# Mutations in a minibinder against a Pseudonocardia mobile domain protein

The target is the PEP-utilising enzyme mobile domain-containing protein from Pseudonocardia broussonetiae.

Target sequence: MAEVLAEGYNVFDTAKSPSGTIKYLEKPADVIGLIKSGKLKDHILLVRGGTTTFLAPALSMGAIGVITMSGSPESHLGILTREFQTPCVMTASLTTSESRYVVGETGDEHFVEIAKALDGRKVRLECTDHEVGRVVADD

Starting binder sequence: SLRDLARLSPEERERLRYEVMVDFMAAYIEIEARVERKELSRRRARRLLRRKYRRVRRIMRGGGEELRRLFERLERLVERWLAEQ

Computed backbone of the complex, before any changes:
């Protein structure tokens, strides 16, 4: 049985179930570096928020999946991932943690905890449920 | 330049086009970031990006099908950004 590592809001229902190694992208240079490496499609992209505008070019280049740690399906990234039909799990929380994102209250430790748990893990996104998106271990 | 492009082999031209496209994406990301940091006004950013975009479009003409498909997706993104207030 596959272990569910994290859950969040599903942006759109899709049978696409991309698999890849999670790569945490903190800043524009991380995205540029990944694109230039030619390994973009090997990774499920992890970003902090749903307004991470620097991710948009990666979507145009064929990124296979996105996880955010904050934001909603109506955010900028939610709109873009739906437009490009890139599976996206928004505001993901670890199944092993009680910590949840709260607008205006959540501090950096929440994001650091999630990034440490997920970055580098081989996962598959499951986005068939209209409400819940799942990050499933695939290692 | 277009003149330099004509002197390259078909394979060398396609490789150069990919490099140009990646460099353009990097420039787009940096311009957007400078606007967010308020180091560059959105109006000036639009003019700069539009100029770069026109140059890149000319270079992409004649590229292979896969490159053109990727560039078309990037074009939609750029055109939206240019149209936003």
């Amino acid at each position: 049985m596959a272990e569910v590592l994290a859950e969040g809001y599903n942006v759109f229902d899709t049978a696409k179930s991309p698999s890849g190694t999670i790569k945490y992208l903190e800043k524009p240079a991380d995205v540029i570096g990944l694109i230039k490496s030619g390994k973009l499609k090997d990774h499920i992209l992890l970003v902090r928020g749903g307004t991470t505008t620097f991710l948009a070019p990666a979507l145009s280049m064929g990124a296979i999946g996105v996880i955010t740690m904050s934001g909603s399906p109506e955010s900028h990234l939610g709109i873009l991932t739906r437009e490009f039909q890139t599976p996206c799990v928004m505001t993901a929380s670890l199944t092993t943690s009680e910590s949840r994102y709260v607008v205006g209250e959540t501090g950096d430790e929440h994001f650091v905890e999630i990034a440490k748990a997920l970055d580098g893990r081989k996962v598959r996104l499951e986005c068939t449920d209209h409400e819940v998106g799942r990050v499933v271990a695939d290692d | 330049s277009l003149r330099d492009l004509a002197r390259l082999s078909p394979e060398e031209r396609e490789r150069l086009r990919y490099e140009v496209m990646v460099d353009f994406m990097a420039a787009y990301i940096e311009i957007e970031a400078r606007v967010e940091r308020k180091e560059l006004s959105r109006r000036r950013a639009r003019r700069l990006l539009r100029r770069k975009y026109r140059r890149v479009r000319r270079i992409m003409r004649g590229g292979g099908e896969e490159l053109r498909r990727l560039f078309e997706r990037l074009e939609r993104l750029v055109e939206r950004w240019l149209a936003e207030q």

None of these binders was made or assayed, so every structure and every effect on binding is a prediction.

## Variant 1: p.Met25Ile and p.Lys38Gly

Binder residue Met25 lies in helix 2 and Lys38 in a loop. Neither has assignable contacts, because the starting design cannot be placed reliably on the target.

The pair is predicted to strengthen binding greatly, and this variant becomes the parent. Ile25 rests against target Pro57 and Met61, while Gly38 makes no lasting contact. A compact, branched hydrocarbon may suit that nonpolar patch, and glycine may let the loop turn more easily, but neither mutation can be credited separately.

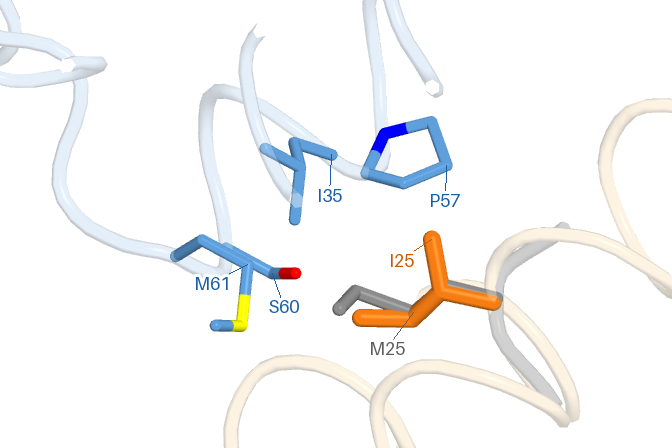
The p.Met25Ile site near target Ile35, Pro57, Ser60 and Met61, with the old side chain gray, the new one orange and target residues blue. Here and below, any dashes link polar atoms that lie close in one sampled model; some don't hold up in repeat predictions, and the text doesn't count them.

## Variant 2: p.Arg73Thr

Arg73, in binder helix 4, hydrogen-bonds to the backbone of target Leu59 and Ser60 and lies against Ser60 and Phe84.

Threonine comes out far behind in the prediction and is discarded. It keeps the Ser60 interactions but loses Leu59 and Phe84, and the salt bridge from binder Arg76 to target Glu83 also disappears. The site probably needs arginine's reach and its ability to donate hydrogen bonds to several backbone carbonyls at once.

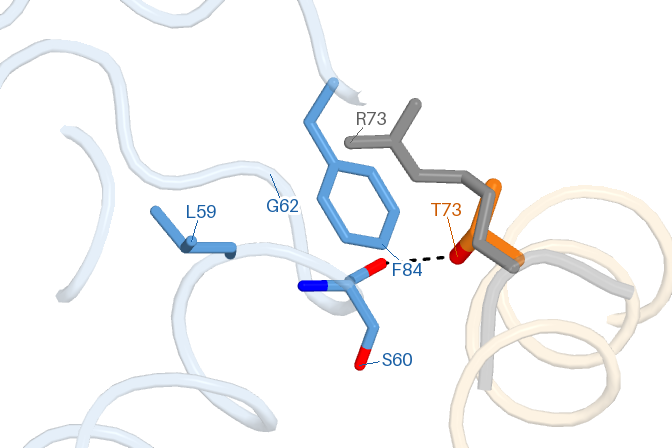
The p.Arg73Thr mutation with target Leu59, Ser60, Gly62 and Phe84.

## Variant 3: p.Glu32Tyr and p.Glu36Leu

Both glutamates belong to binder helix 2 and meet target Thr53, Glu32 by packing and Glu36 through a hydrogen bond.

This variant underperforms badly in silico, so the parent stays. Tyr32 touches Thr53 and even hydrogen-bonds to it, but Leu36, which has no polar side-chain group, loses its hold on the target. Removing the Glu36 bond is a plausible cause, although the bulkier tyrosine could share the blame.

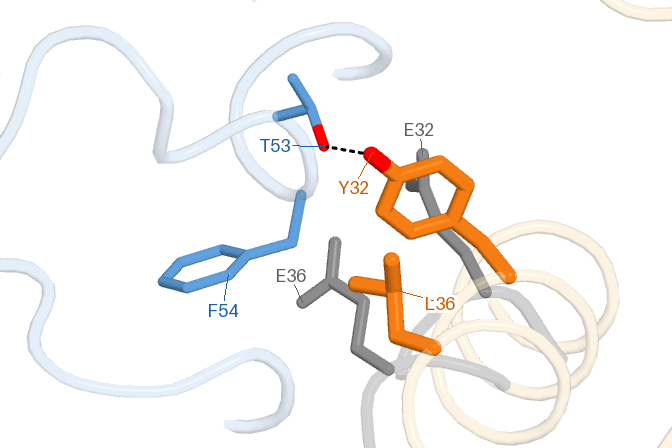
The p.Glu32Tyr and p.Glu36Leu mutations beside target Thr53 and Phe54.

## Variant 4: p.Arg76Asn

In the parent, Arg76 of helix 4 forms a salt bridge with target Glu83.

Asparagine is predicted to weaken binding and is not kept. Asn76 has no regular partner on the target, and binder Arg73 loses its hydrogen bond to the backbone of target Ser60. A short, neutral amide cannot replace the ion pair, which may also help hold the helix in position.

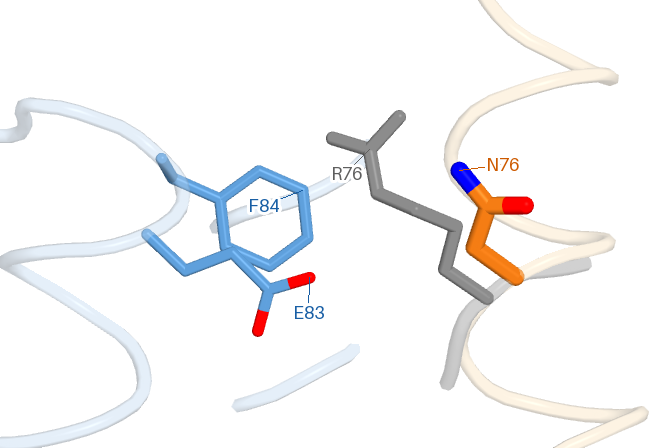
The p.Arg76Asn mutation near target Glu83 and Phe84.

## Variant 5: p.Ile29Val

Ile29 projects from helix 2 toward target Pro28, Ile32 and Pro57. Valine shortens it by one carbon.

The change is predicted to be severely damaging, and isoleucine stays. Val29 touches the same residues, so the contacts alone do not explain the loss. The smaller side chain may fill this hydrophobic site less snugly.

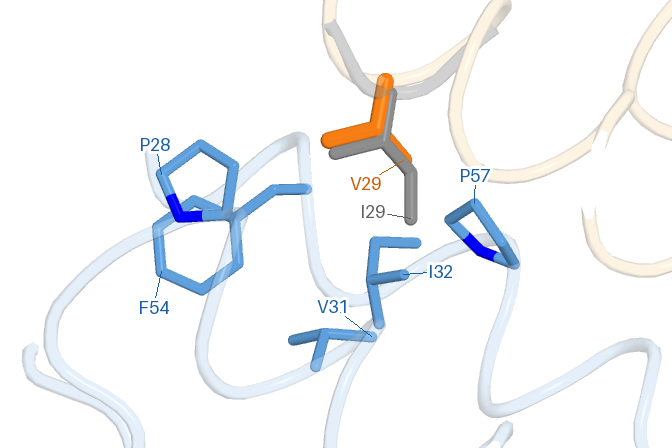
The p.Ile29Val mutation among target Pro28, Val31, Ile32, Phe54 and Pro57.

## Variant 6: p.Tyr18Arg

The ring of Tyr18, in helix 2, leans on target Met61.

Arginine is expected to hurt and is not adopted. Arg18 does not engage the target, and binder Leu77 loses its contact with target Leu80. Methionine associates well with aromatic rings, and a flexible, charged side chain is probably a poor substitute.

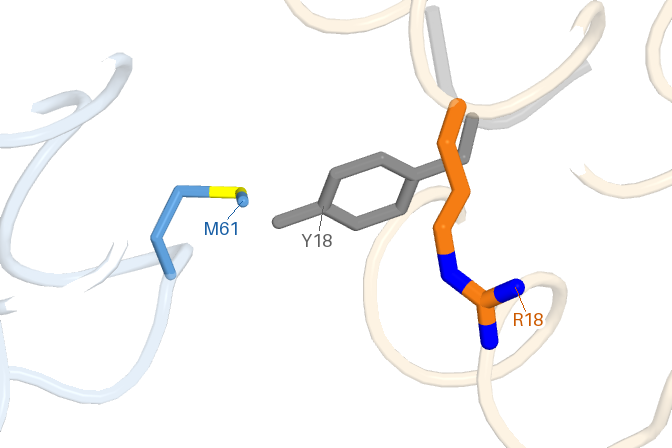
The p.Tyr18Arg mutation beside target Met61.

## Variant 7: p.Leu74Phe

Leu74, in helix 4, only grazes target Ser60.

Phenylalanine outperforms leucine in silico, and the variant becomes the new parent, carrying Ile25, Gly38 and Phe74. The ring settles against target Pro57 and Ser60, and binder Glu30 gains a contact with target Ile32. The larger, flat side chain probably fills space that leucine leaves open, with proline offering a good surface for an aromatic face.

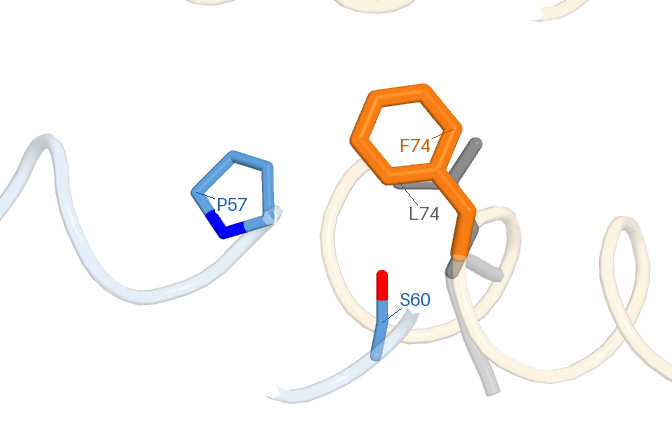
The p.Leu74Phe mutation with target Pro57 and Ser60.

## Variant 8: p.Leu70Tyr and p.Arg80Asn

Both sites are in binder helix 4. Leu70 brushes target Ser60 and Met61, and Arg80 forms a salt bridge with target Glu83.

Together the mutations are predicted to weaken binding sharply, and both are dropped. The model no longer finds a dependable binding arrangement, so no new contacts can be described. Loss of the charge facing Glu83, crowding by tyrosine, or both could be responsible.

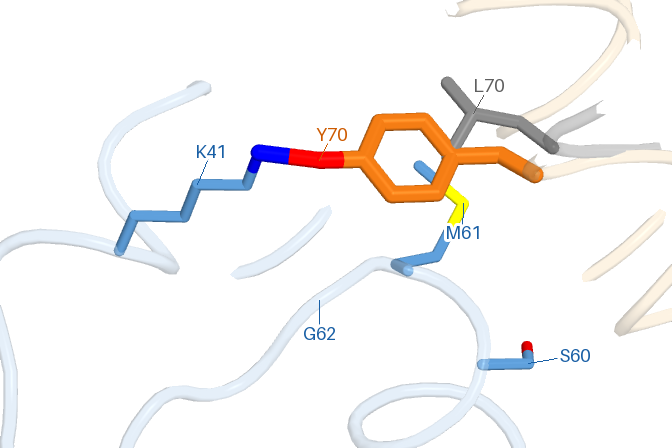
The p.Leu70Tyr site with target Lys41, Ser60, Met61 and Gly62.

## Variant 9: p.Val22Ala and p.Ala26Arg

These residues lie a turn apart on helix 2. Val22 meets target Ile35 and Lys36, and Ala26 sits against target Ile32.

The variant falls far behind in the prediction and is set aside. Ala22 retains only Lys36, and although Arg26 still touches Ile32, the binder shifts on the target. Binder Tyr18, Glu30 and Glu36 lose their respective contacts with target Met61, Ile32 and Thr53. Shrinking one side chain while enlarging its neighbor probably spoils the fit of the helix, though their separate effects are unknown.

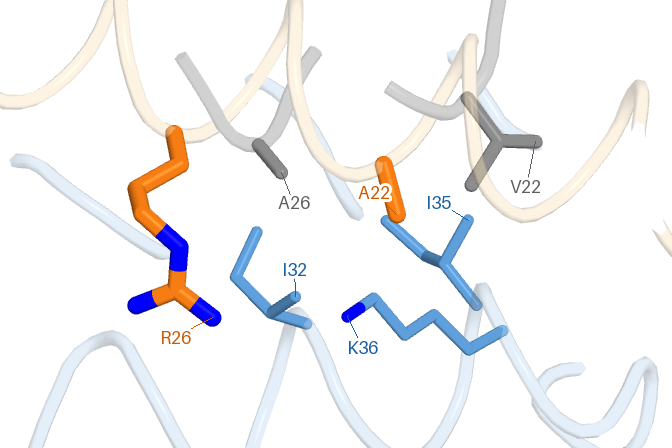
The p.Val22Ala and p.Ala26Arg mutations facing target Ile32, Ile35 and Lys36.

## Variant 10: p.Leu48Gln and p.Leu70His

Leu48, in binder helix 3, has no persistent contact with the target, while Leu70 lightly touches target Ser60 and Met61.

The combination is predicted to be damaging, leaving the parent unchanged. Gln48 likewise stays clear of the target, and His70 lies against Met61. The contacts offer no clear explanation, and this variant cannot show which mutation is responsible.

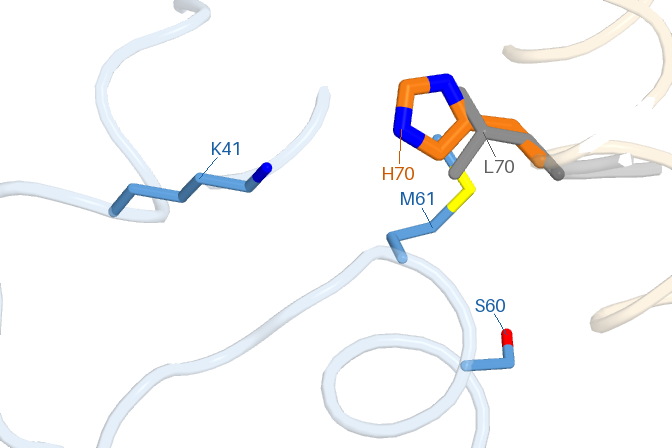
The p.Leu70His site near target Lys41, Ser60 and Met61.

## Variant 11: p.Ile29Val

This mutation now enters the parent that carries Phe74, where Ile29 contacts target Pro28, Val31, Ile32 and Pro57.

Valine is again expected to hurt greatly and is rejected. This time it loses Val31 and Pro57, while binder Glu30 parts from target Ile32 and binder Glu36 no longer bonds to target Thr53. The large penalty in both backgrounds suggests that the full volume of isoleucine helps seat helix 2.

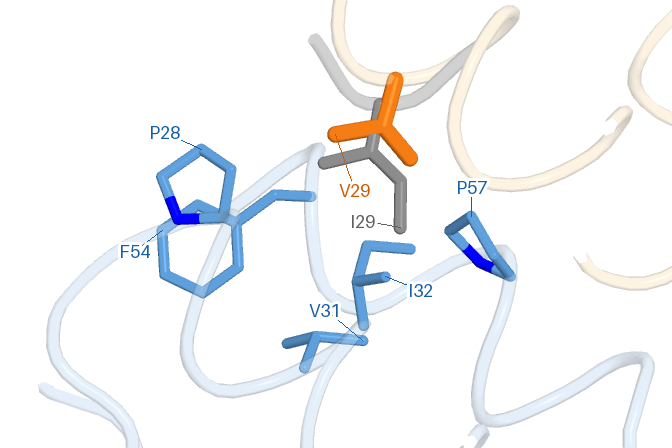
The p.Ile29Val mutation in the Phe74 parent, with target Pro28, Val31, Ile32, Phe54 and Pro57.

## Variant 12: p.Glu32Met and p.Leu70Met

In this parent, binder Glu32 skims target Thr53 and Phe54, and Leu70 is in marginal contact with target Ser60 and Met61.

The double mutant underperforms in silico and is not carried forward. Met32 finds no stable partner, whereas Met70 presses against Met61. Binder Tyr18 loses its own contact with Met61, and the bond from binder Glu36 to target Thr53 disappears. Met70 may compete with Tyr18 for the same surface.

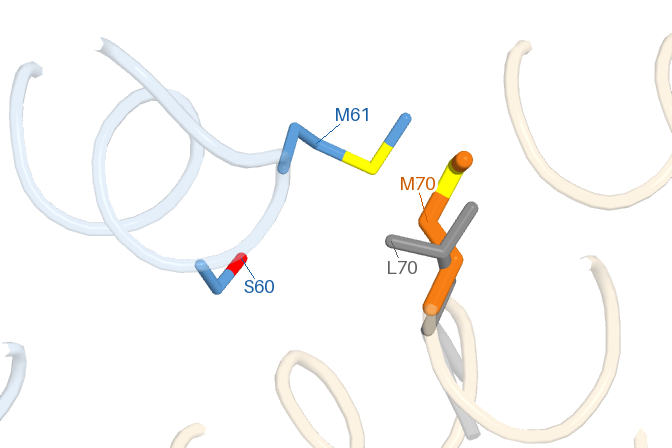
The p.Leu70Met site beside target Ser60 and Met61.

## Variant 13: p.Leu70His

Here histidine alone replaces Leu70, at the fringe of target Ser60 and Met61.

The mutation is predicted to weaken binding, so leucine remains. His70 contacts Met61, but binder Arg73 loses its hydrogen bond to the Ser60 backbone. Histidine could therefore account for the result of variant 10 without any contribution from Gln48. Closer contact at position 70 seems to come at the expense of more useful interactions nearby.

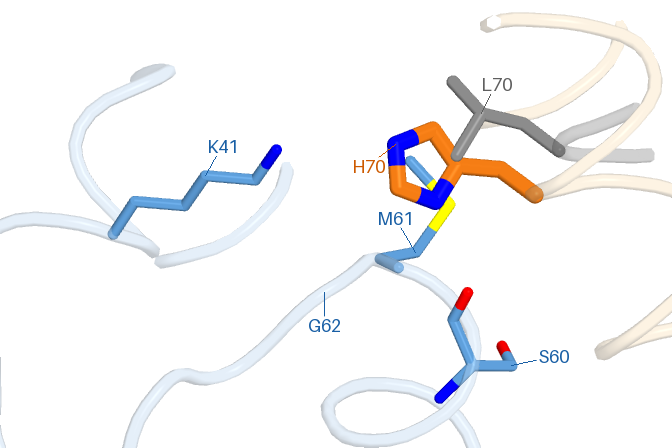
The single p.Leu70His mutation with target Lys41, Ser60, Met61 and Gly62.

## Variant 14: p.Arg15Glu

This mutation reverses the charge at Arg15, a helix 2 residue with no sustained target contact.

The variant comes out behind in the prediction, and Arg15 is retained. Glu15 does not reach the target either, so contacts cannot account for the result. Longer-range electrostatics or altered charge pairing within the binder might contribute.

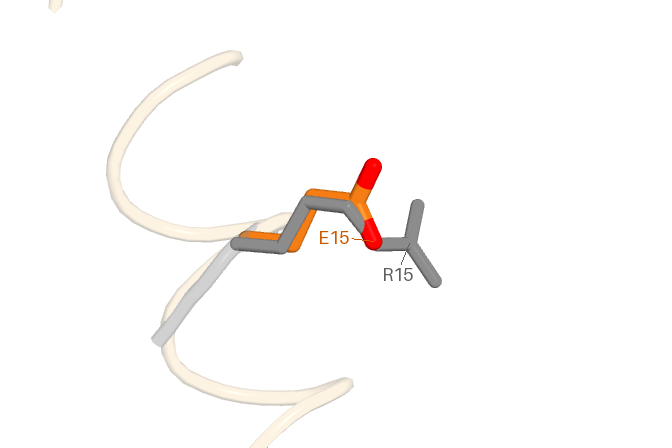
The p.Arg15Glu mutation, with no target residue near enough to be drawn.

## Variant 15: p.Glu32Met

Binder Glu32, with its glancing contacts to target Thr53 and Phe54, is now changed by itself.

Methionine is predicted to be tolerated, performing about as well as the parent without replacing it. Met32 makes no consistent contact, which suggests that the light touch of glutamate contributes little. It also points to Met70, alone or in combination, as the likelier source of the loss in variant 12.

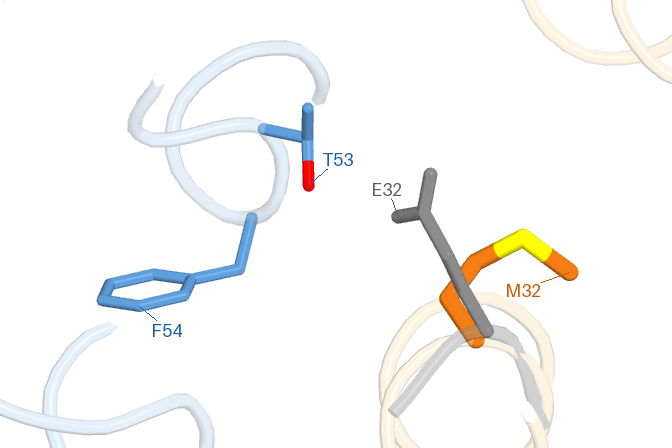
The p.Glu32Met mutation near target Thr53 and Phe54.

## Variant 16: p.Tyr18Leu

Leucine takes the place of binder Tyr18, whose ring lies against target Met61.

The mutation is predicted to be highly damaging and is not kept. Leu18 loses touch with the target, and other helix 2 interactions vanish too: the Asp23 salt bridge to target Lys36, the Glu30 contact with target Ile32 and the Glu36 bond to target Thr53. Since both arginine and leucine lose Met61, the site probably depends on tyrosine's size and aromatic shape, and hydrophobicity alone seems insufficient.

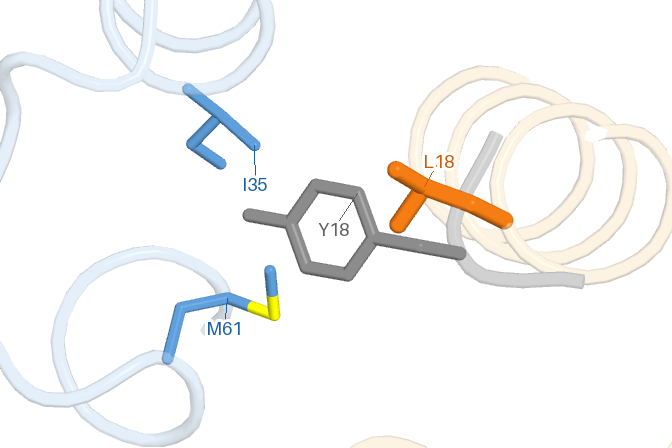
The p.Tyr18Leu mutation with target Ile35 and Met61.

## The final design

The best design overall is variant 7, which carries p.Met25Ile, p.Lys38Gly and p.Leu74Phe. It is predicted to bind far better than the starting design, with a confidently modelled interface.

Final binder sequence: SLRDLARLSPEERERLRYEVMVDFIAAYIEIEARVERGELSRRRARRLLRRKYRRVRRIMRGGGEELRRLFERFERLVERWLAEQ

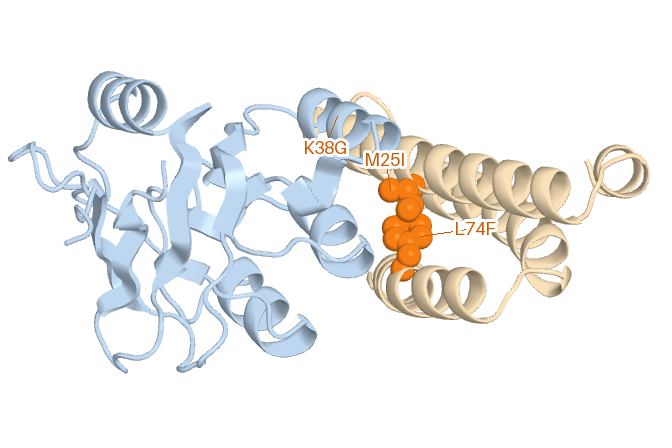
The final complex, with the target pale blue, the binder pale orange and the side chains that differ from the start shown as orange spheres.

## What the target wants from a binder

The predictions favor a closely fitted, largely nonpolar face on binder helix 2. Ile29 fills the site formed by target Pro28, Val31, Ile32 and Pro57, while aromatic Tyr18 joins Met21 and Ile25 around target Met61. Binder Val22 meets target Ile35 and Lys36, and the small Ala26 and Ala33 face target Ile32 and Pro28, respectively. Binder Tyr28 adds a ring against target Pro57. On helix 4, Phe74 is preferred to leucine over target Pro57 and Ser60, and Leu77 covers target Ala56 and Phe84.

Among polar groups, the predictions favor the long Arg73 side chain against the backbone of target Leu59 and Ser60, and positive charge near target Glu83. Arg80 supplies that salt bridge in the final design, as Arg76 does in the earlier parent. Binder Asp23 pairs with target Lys36 and binder Glu36 bonds to target Thr53, although neither is varied alone.

In the binder, the changes to avoid are shortening Ile29 or Arg73, removing the Tyr18 ring, neutralizing Arg76, reversing the charge of Arg15, and replacing Leu70 with residues that press harder on target Met61. Position 32 accepts methionine with no predicted gain. Overall, the predictions favor added contact only where the surrounding interactions stay intact.